The target is a monooxygenase from the Terrabacteria group.

Target sequence: MSNNVELEKGFNNKCGVTLSDSVEGRVIADIMREKPDVVVTLFPALIRIDGVGKLEFLMEEISEELGRDFDPYSFQVEMSTHYGRMIMLDDKILLFADPEEAMQYIL

Starting nanobody, numbered sequentially along the chain: QVQLVESGGGLVQAGGSLRLSCAASGFTDSIDFYAWFRRAPGKEREFVAAILVSSGRLFYTDSVKGRFTISRDHAKNTVSLQMNSLRPEDTAVYYCATMLFNGVGPYWGQGTRVTVSA

Folding the sequences together gives this model.
Amino acid sequence: MSNNVELEKGFNNKCGVTLSDSVEGRVIADIMREKPDVVVTLFPALIRIDGVGKLEFLMEEISEELGRDFDPYSFQVEMSTHYGRMIMLDDKILLFADPEEAMQYIL
Amino acid sequence: QVQLVESGGGLVQAGGSLRLSCAASGFTDSIDFYAWFRRAPGKEREFVAAILVSSGRLFYTDSVKGRFTISRDHAKNTVSLQMNSLRPEDTAVYYCATMLFNGVGPYWGQGTRVTVSA
Repeated sequence: MSNNVELEKGFNNKCGVTLSDSVEGRVIADIMREKPDVVVTLFPALIRIDGVGKLEFLMEEISEELGRDFDPYSFQVEMSTHYGRMIMLDDKILLFADPEEAMQYIL
Repeated sequence: QVQLVESGGGLVQAGGSLRLSCAASGFTDSIDFYAWFRRAPGKEREFVAAILVSSGRLFYTDSVKGRFTISRDHAKNTVSLQMNSLRPEDTAVYYCATMLFNGVGPYWGQGTRVTVSA
């Protein structure tokens, strides 16, 4: 699957993050590649995670896999960029492709 | 840096009107929506009204429908909340909120106080 229009901001129904190719980044990618409608792409030194509609990163899942506490701040350290509307909560990070969904989530 | 500044709050008698404004500045990307929330004494912040910028769709909580009107001035990057037929239960600090395309949000203003006396 390819969309060669890298100059366009955001894909109409997609959202995503770029993470460091670190222990933490690889753990996150391993968790997320098992989720429906998620594509993980490996580049030298970087990991791209793309989803349709919404991505949900659960801190508890990541912490369990790492064997130690992992919080939204730790996620920010790993993330170099993202596309979509991101909401950071204590226990999860949400990323929405659709601005209306992001708005309604915070209502 | 993104700043939201609310104004227009004050003291008004029940049945009266107020118009709140929210001025947005410092945005580096497109604004997706504006929203008004309020926090009454001893309560959590609750949704009041919103406008989705791309479509112009409007949203209101049930208790304010027909009394409050949200509008946007595209020329000035401001959003307003016209509050009519005010009731004592509308007493709260009113907050403006927004979300940017590709932003980590939402962004909040500092609030403007509205007091409605019986």

All structures and changes in binding described here are computed predictions, not measurements.

Under the first candidate's two binder mutations, Phe59 to Leu in CDR2 and Val104 to Tyr in CDR3, predicted binding is worse. In the starting design, Phe59 rests on the target's helical Met103, and Val104 lies against its strand residues Met86 and Met88. The candidate has no reliable pose, so I cannot tell whether the smaller leucine or the bulkier tyrosine is responsible. The starting design remains the parent sequence.

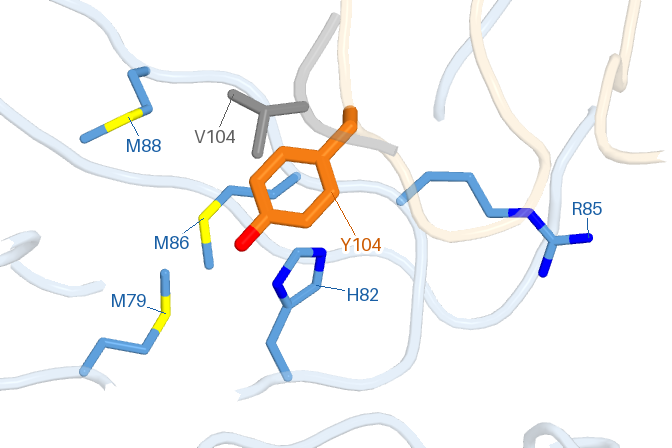
Val104 to Tyr, laid onto the parent's pose, with the old side chain gray, the new one orange, and target Met79, His82, Arg85, Met86 and Met88 blue. These views use one predicted model apiece and draw its polar contacts as dashes; the text goes by what most predictions agree on, which may be fewer bonds.

The predicted outcome of Val104 to Ile for engagement of the target is essentially no change. Isoleucine keeps valine's branched, hydrophobic character and touches the same target residues, Met86 and Met88. The extra carbon seems to fit without adding much, and the parent sequence keeps valine.

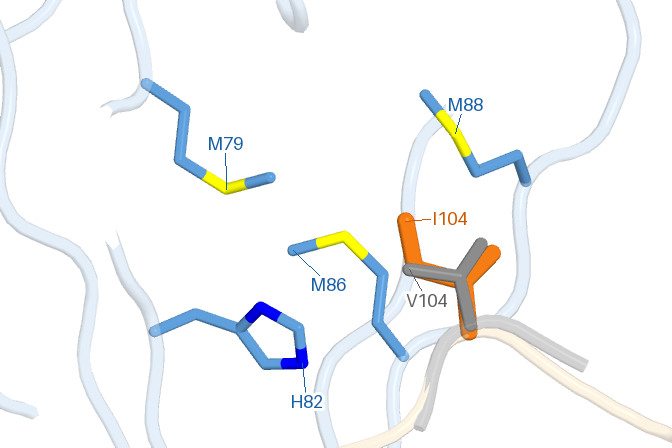
Val104 to Ile beside target Met79, His82, Met86 and Met88.

The next candidate carries Phe101 to Glu in CDR3, and its computed affinity decreases relative to the parent sequence. The phenylalanine lies against target Arg85, a reasonable partner for an aromatic ring. Glutamate might be expected to pair with that arginine, but no dependable pose emerges to support the idea. Phe101 stays for now.

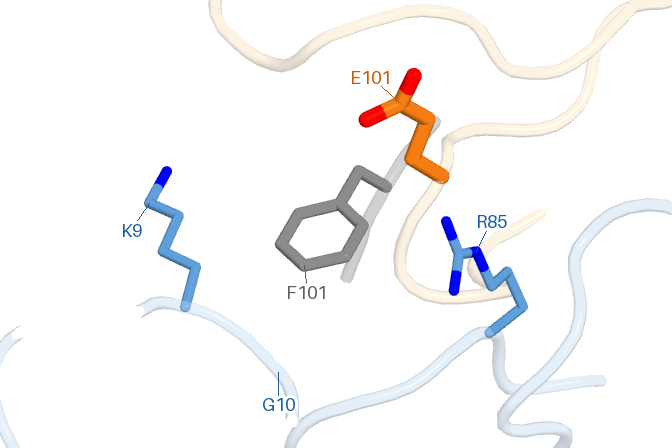
Phe101 to Glu, placed on the parent's pose, with target Lys9, Gly10 and Arg85.

Due to Ala35 to Leu in CDR1 and Phe101 to Arg in CDR3, the modelled interaction is reinforced. Ala35 has no steady contact, whereas leucine reaches Met103 and Ile106 on the target helix. Arg101 still lies against target Arg85 and adds a backbone hydrogen bond to it, despite bringing two positive charges together.

The neighbors adjust too. Binder Phe33 trades target Ile106 for Pro99 and Glu100, binder Met99 gains target Ala102, and binder Phe37 loses target Leu107. Better hydrophobic filling and the new hydrogen bond could both contribute, and this candidate cannot separate them. Both mutations enter the parent sequence.

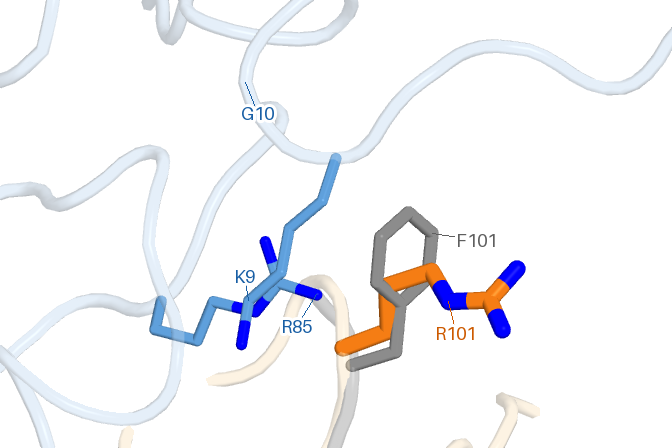
Phe101 to Arg with target Lys9, Gly10 and Arg85.

In silico, the affinity of the candidate with Leu35 to Met and, in CDR2, Ala50 to Tyr declines sharply relative to the parent sequence. Leu35 contacts target Met103 and Ile106, while Ala50 only grazes that same methionine. A tyrosine and a longer, flexible side chain may crowd this shared patch, though the candidate cannot be placed well enough to check. Neither mutation is kept.

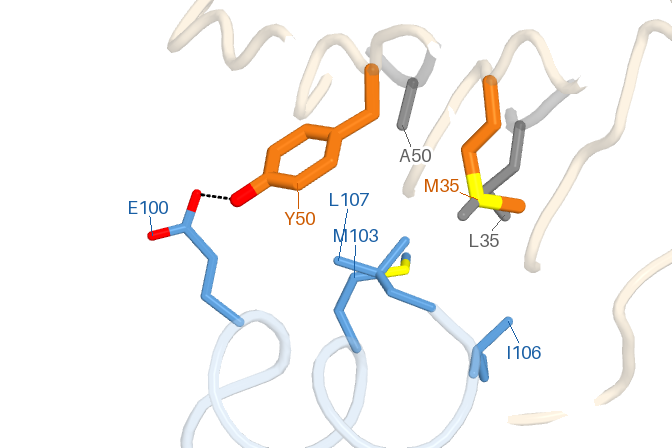
Ala50 to Tyr and Leu35 to Met near target Glu100, Met103, Ile106 and Leu107.

With Phe59 to Asn and Gly103 to Leu, the binder is expected to bind far less tightly. In the parent sequence, Phe59 covers target Glu100 and Met103, and Gly103 in CDR3 makes a main-chain hydrogen bond with target Met86. No convincing complex forms for the candidate. Asparagine gives up a broad nonpolar face, and leucine may obstruct the close approach of the two backbones, so either could be costly. Both are dropped.

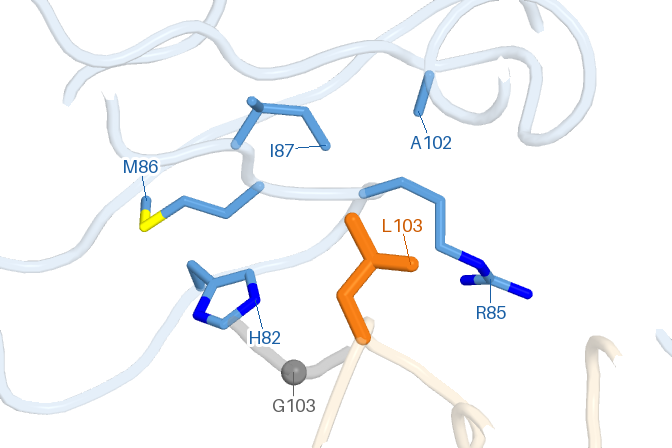
Gly103 to Leu among target His82, Arg85, Met86, Ile87 and Ala102.

Under Asp32 to Asn and Phe33 to Tyr, both in CDR1, predicted binding is much worse. Asp32 forms a salt bridge with target Arg85 and touches target Pro99, while Phe33 sits on the target's Pro99, Glu100 and Met103. These mutations look conservative, but one removes the bridge's negative charge and the other adds a hydroxyl that may be hard to bury. Without a trustworthy pose, both explanations remain inferences, and the parent sequence is unchanged.

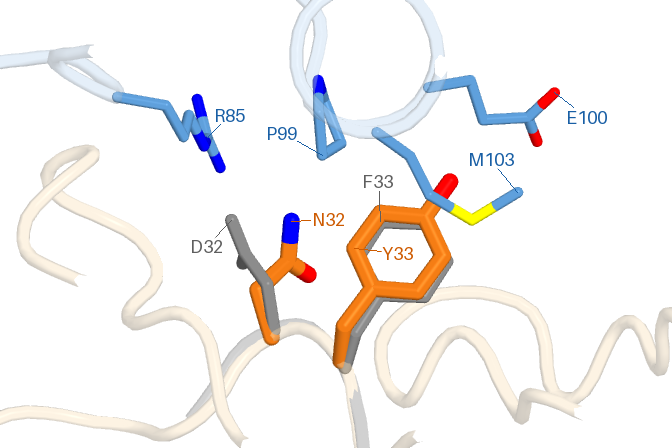
Phe33 to Tyr and Asp32 to Asn, overlaid on the parent's pose, with target Arg85, Pro99, Glu100 and Met103.

The computed outcome of Leu35 to Ala with Arg101 to Val is a loss of engagement. Alanine presumably surrenders leucine's reach to target Met103 and Ile106, and valine puts a short, branched side chain where arginine lies along target Arg85. The candidate's placement is uncertain, and the loss cannot be divided between the two. Leu35 and Arg101 stay.

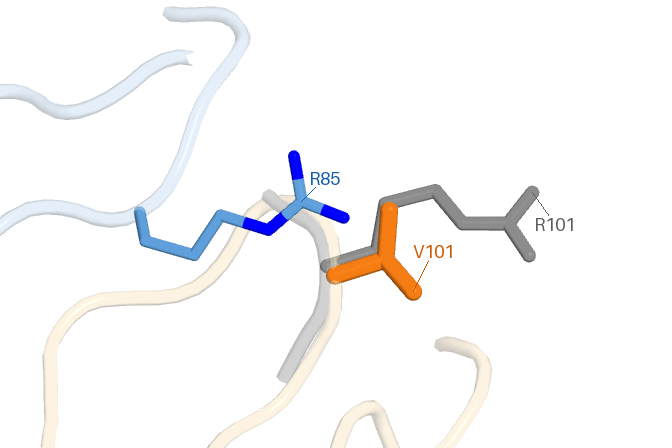
Arg101 to Val next to target Arg85.

Another candidate puts Gly105 to Glu and Pro106 to Gln into CDR3, and predicted affinity falls far below that of the parent sequence. Gly105 makes another main-chain hydrogen bond with target Met86, and the binder's Pro106 leans on the target's Ile106. I suspect that two long polar side chains suit this close, largely hydrophobic contact poorly, but there is no settled pose to inspect. The pair is set aside.

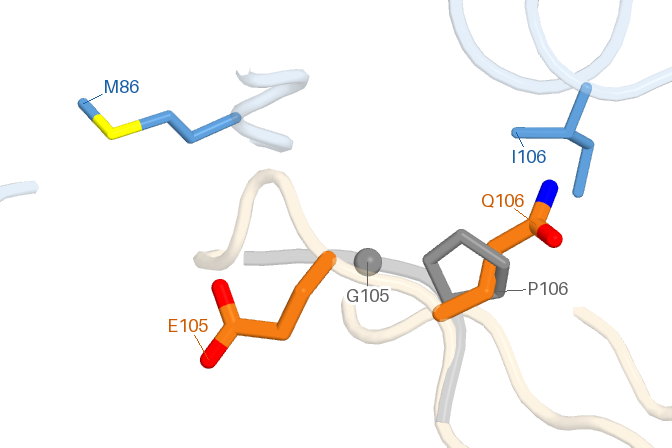
Gly105 to Glu and Pro106 to Gln, laid onto the parent's pose, with target Met86 and Ile106.

After Arg101 to Glu, the modelled interaction is essentially undisturbed. Glutamate keeps both the backbone hydrogen bond and the packing with target Arg85, and it removes the pairing of like charges without forming a salt bridge. Charge therefore seems to matter little here. Glutamate fares worse in the earlier comparison, but there it replaces phenylalanine in a binder that still has Ala35. The parent sequence retains Arg101.

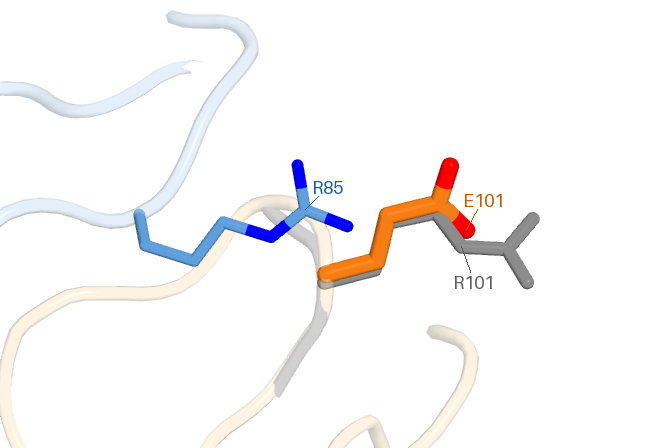
Arg101 to Glu next to target Arg85.

In silico, combining Asp32 to Gln with Pro106 to Ser makes affinity decline steeply from that of the parent sequence. Neutral glutamine cannot reproduce aspartate's salt bridge to target Arg85, and serine offers less nonpolar surface than proline to target Ile106. The new contacts cannot be assigned with confidence. Both positions again feature in a large loss, but again alongside a second mutation, so neither effect is isolated. Neither is carried forward.

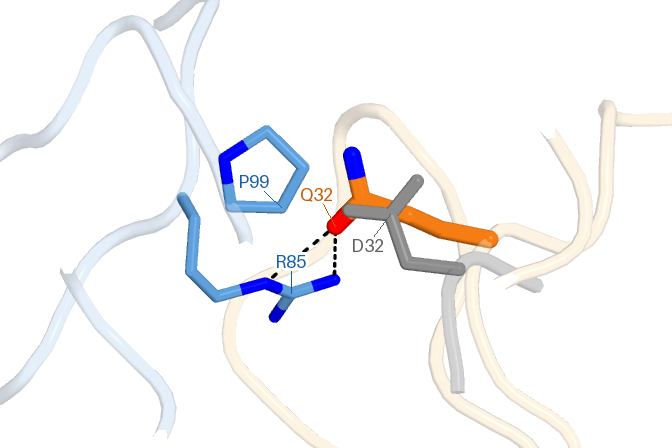
Asp32 to Gln with target Arg85 and Pro99.

With Leu100 to Ile in CDR3, the binder is expected to bind much more tightly. The contacts do not explain this, since both side chains merely brush target Arg85. Isoleucine branches closer to the backbone and might favor a loop conformation that presents its neighbors well, but that is conjecture. Ile100 joins the parent sequence.

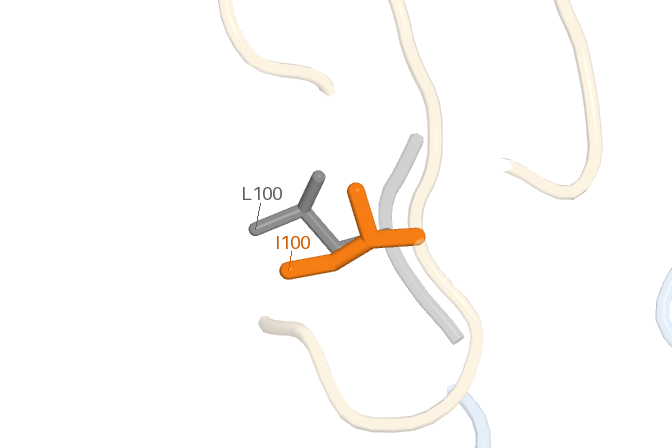
Leu100 to Ile, with no target residue close enough to be drawn.

Under Ala50 to Met, predicted binding is far worse. Methionine does turn alanine's glancing touch on target Met103 into real packing, but binder Leu35 loses its own contact with that residue. Binder Phe33 also exchanges target Glu100 for Ile106, binder Leu52 leaves target Pro99, and binder Met99 picks up target Arg85 and Ile87. I read this as added bulk upsetting a patch that already fits well. Alanine is retained.

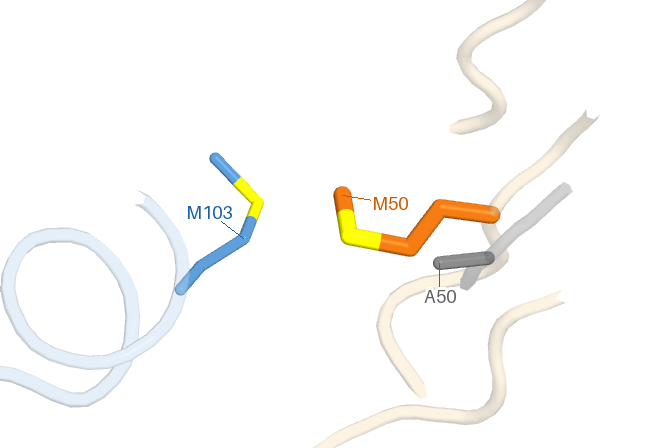
Ala50 to Met beside target Met103.

The outcome of Arg101 to Lys with Gly103 to Ile is a large predicted loss of engagement. In the parent sequence, Arg101 lies against target Arg85, and Gly103 makes backbone hydrogen bonds to both His82 and Met86 of the target. The candidate finds no well-defined binding mode. Because position 101 tolerates even a charge reversal, the branched side chain replacing glycine is the likelier cause, although it is not tested alone. The parent sequence stands.

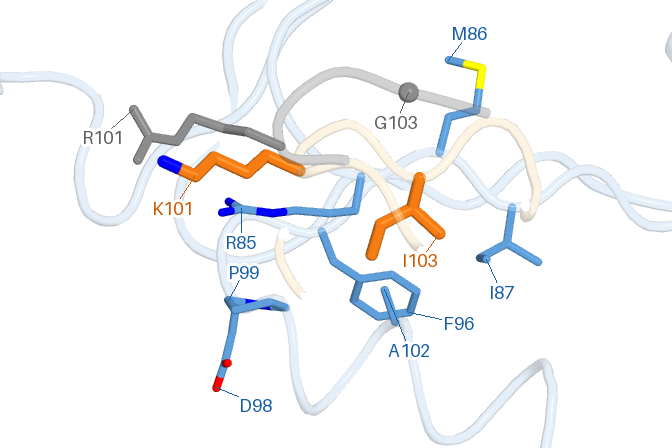
Gly103 to Ile and Arg101 to Lys, placed on the parent's pose, with target residues including Arg85, Met86, Ile87 and Pro99.

The next candidate revisits Val104 to Ile, and its computed affinity roughly matches that of the current parent sequence. Isoleucine keeps valine's contacts with target Met86 and Met88 and this time also reaches target His82. The additional contact brings no clear benefit, so valine stays.

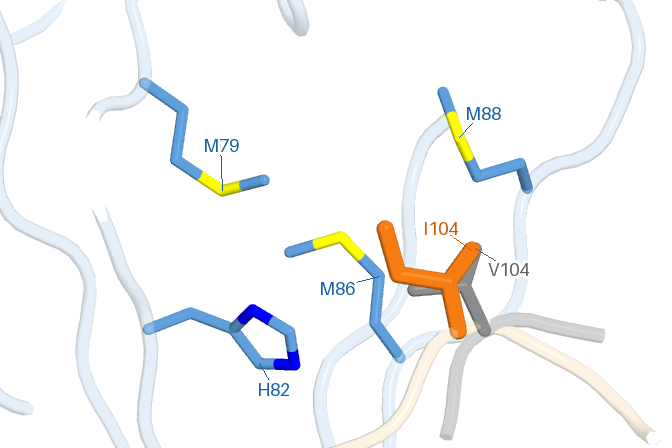
Val104 to Ile among target Met79, His82, Met86 and Met88.

Due to Gly105 to Ile, the modelled interaction is severely undermined. The main-chain hydrogen bond with target Met86 survives, and the new side chain even meets target Arg85 and Ile87. Elsewhere, however, binder Asn102 loses its backbone hydrogen bond to target His82, and binder Leu52 comes off target Pro99. Making room for isoleucine probably shifts the binder at a cost that the added packing cannot repay. Gly105 is kept.

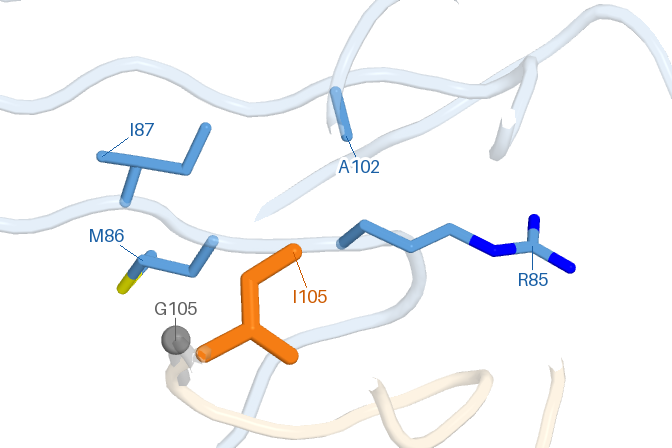
Gly105 to Ile with target Arg85, Met86, Ile87 and Ala102.

In silico, the affinity of the candidate pairing Val104 to Ile with Pro106 to Leu improves over the parent sequence. Ile104 again adds target His82 to its contacts with Met86 and Met88, and Leu106 takes over proline's contact with target Ile106. Framework Phe47 gains target Met103 and binder Met99 gains target Arg85 and Pro99, while binder Leu35 and Leu52 lose target Ile106 and Pro99, respectively.

Since Ile104 alone makes little difference in this same background, the gain points to Leu106, possibly in cooperation with it. Leucine may fit the target's isoleucine better, or release a backbone constrained by proline. Both mutations pass into the parent sequence.

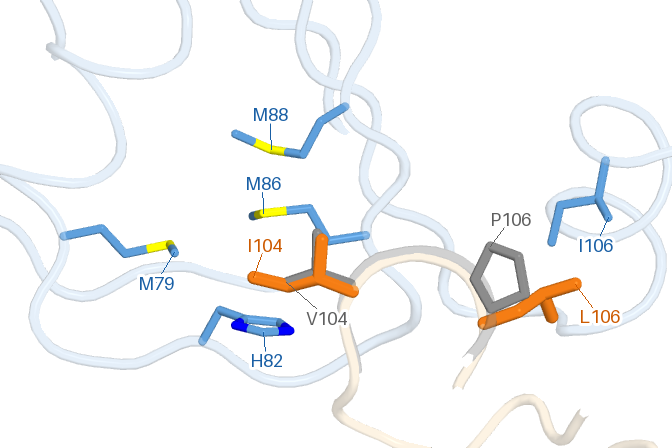
Val104 to Ile and Pro106 to Leu with target Met79, His82, Met86, Met88 and Ile106.

With Asn102 to Lys in CDR3, the binder is expected to bind much less tightly. Lysine preserves the backbone hydrogen bond to target His82 and the packing against target Tyr83, but loses asparagine's hydrogen bond to the backbone of target Gly84. Neighboring binder Arg101 also loses its backbone bond to target Arg85. The short amide apparently supplies a geometry that a long, flexible amine cannot, and Asn102 stays.

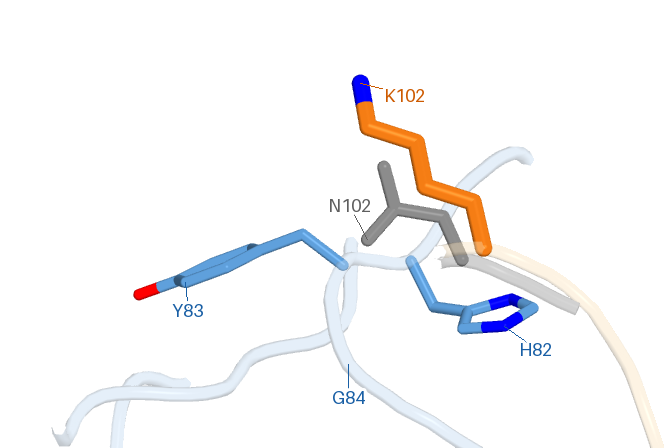
Asn102 to Lys beside target His82, Tyr83 and Gly84.

The best design overall carries Ala35 to Leu, Leu100 to Ile, Phe101 to Arg, Val104 to Ile and Pro106 to Leu. Its interface is modelled with confidence, and its predicted binding is far better than that of the starting design.

Final sequence: QVQLVESGGGLVQAGGSLRLSCAASGFTDSIDFYLWFRRAPGKEREFVAAILVSSGRLFYTDSVKGRFTISRDHAKNTVSLQMNSLRPEDTAVYYCATMIRNGIGLYWGQGTRVTVSA

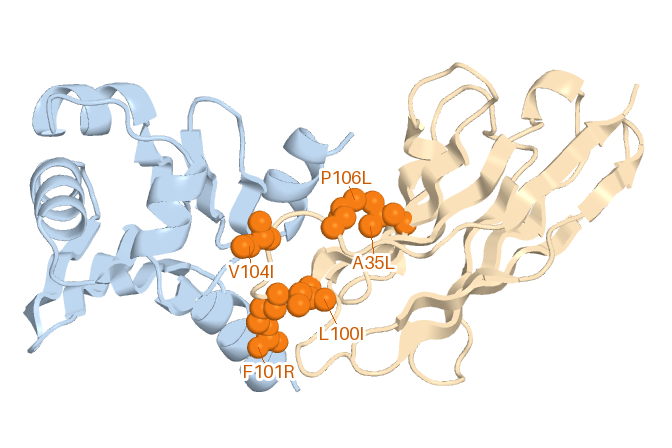
The whole final complex, with the target pale blue, the binder pale orange and side chains that differ from the start as orange spheres.

The predictions favor a binder that lays CDR3 along the target strand around Met86 and covers the nearby helix with hydrophobic side chains. Along the strand, that means glycine at binder positions 103 and 105 for backbone pairing, Asn102 for its hydrogen bond to target Gly84, and valine or isoleucine at 104. Binder position 100 strongly prefers isoleucine to leucine despite scarcely meeting the target, while 101 accepts arginine or glutamate once Leu35 is present.

Against the helix, the favored binder has Phe33, Leu35, Phe47, Met99 and Leu106 over the target's Pro99, Met103 and Ile106. Salt bridges run from binder Asp32 to target Arg85 and from binder Arg57 to target Glu100, although neither is tested in isolation. The predictions argue against bulk at binder position 50 or 105 and against lysine at 102. On the weaker evidence of paired mutations, they also discourage bulk at 103, a neutral residue at 32 and a polar one at 106. Extra packing is a poor trade here when it displaces the contacts around it.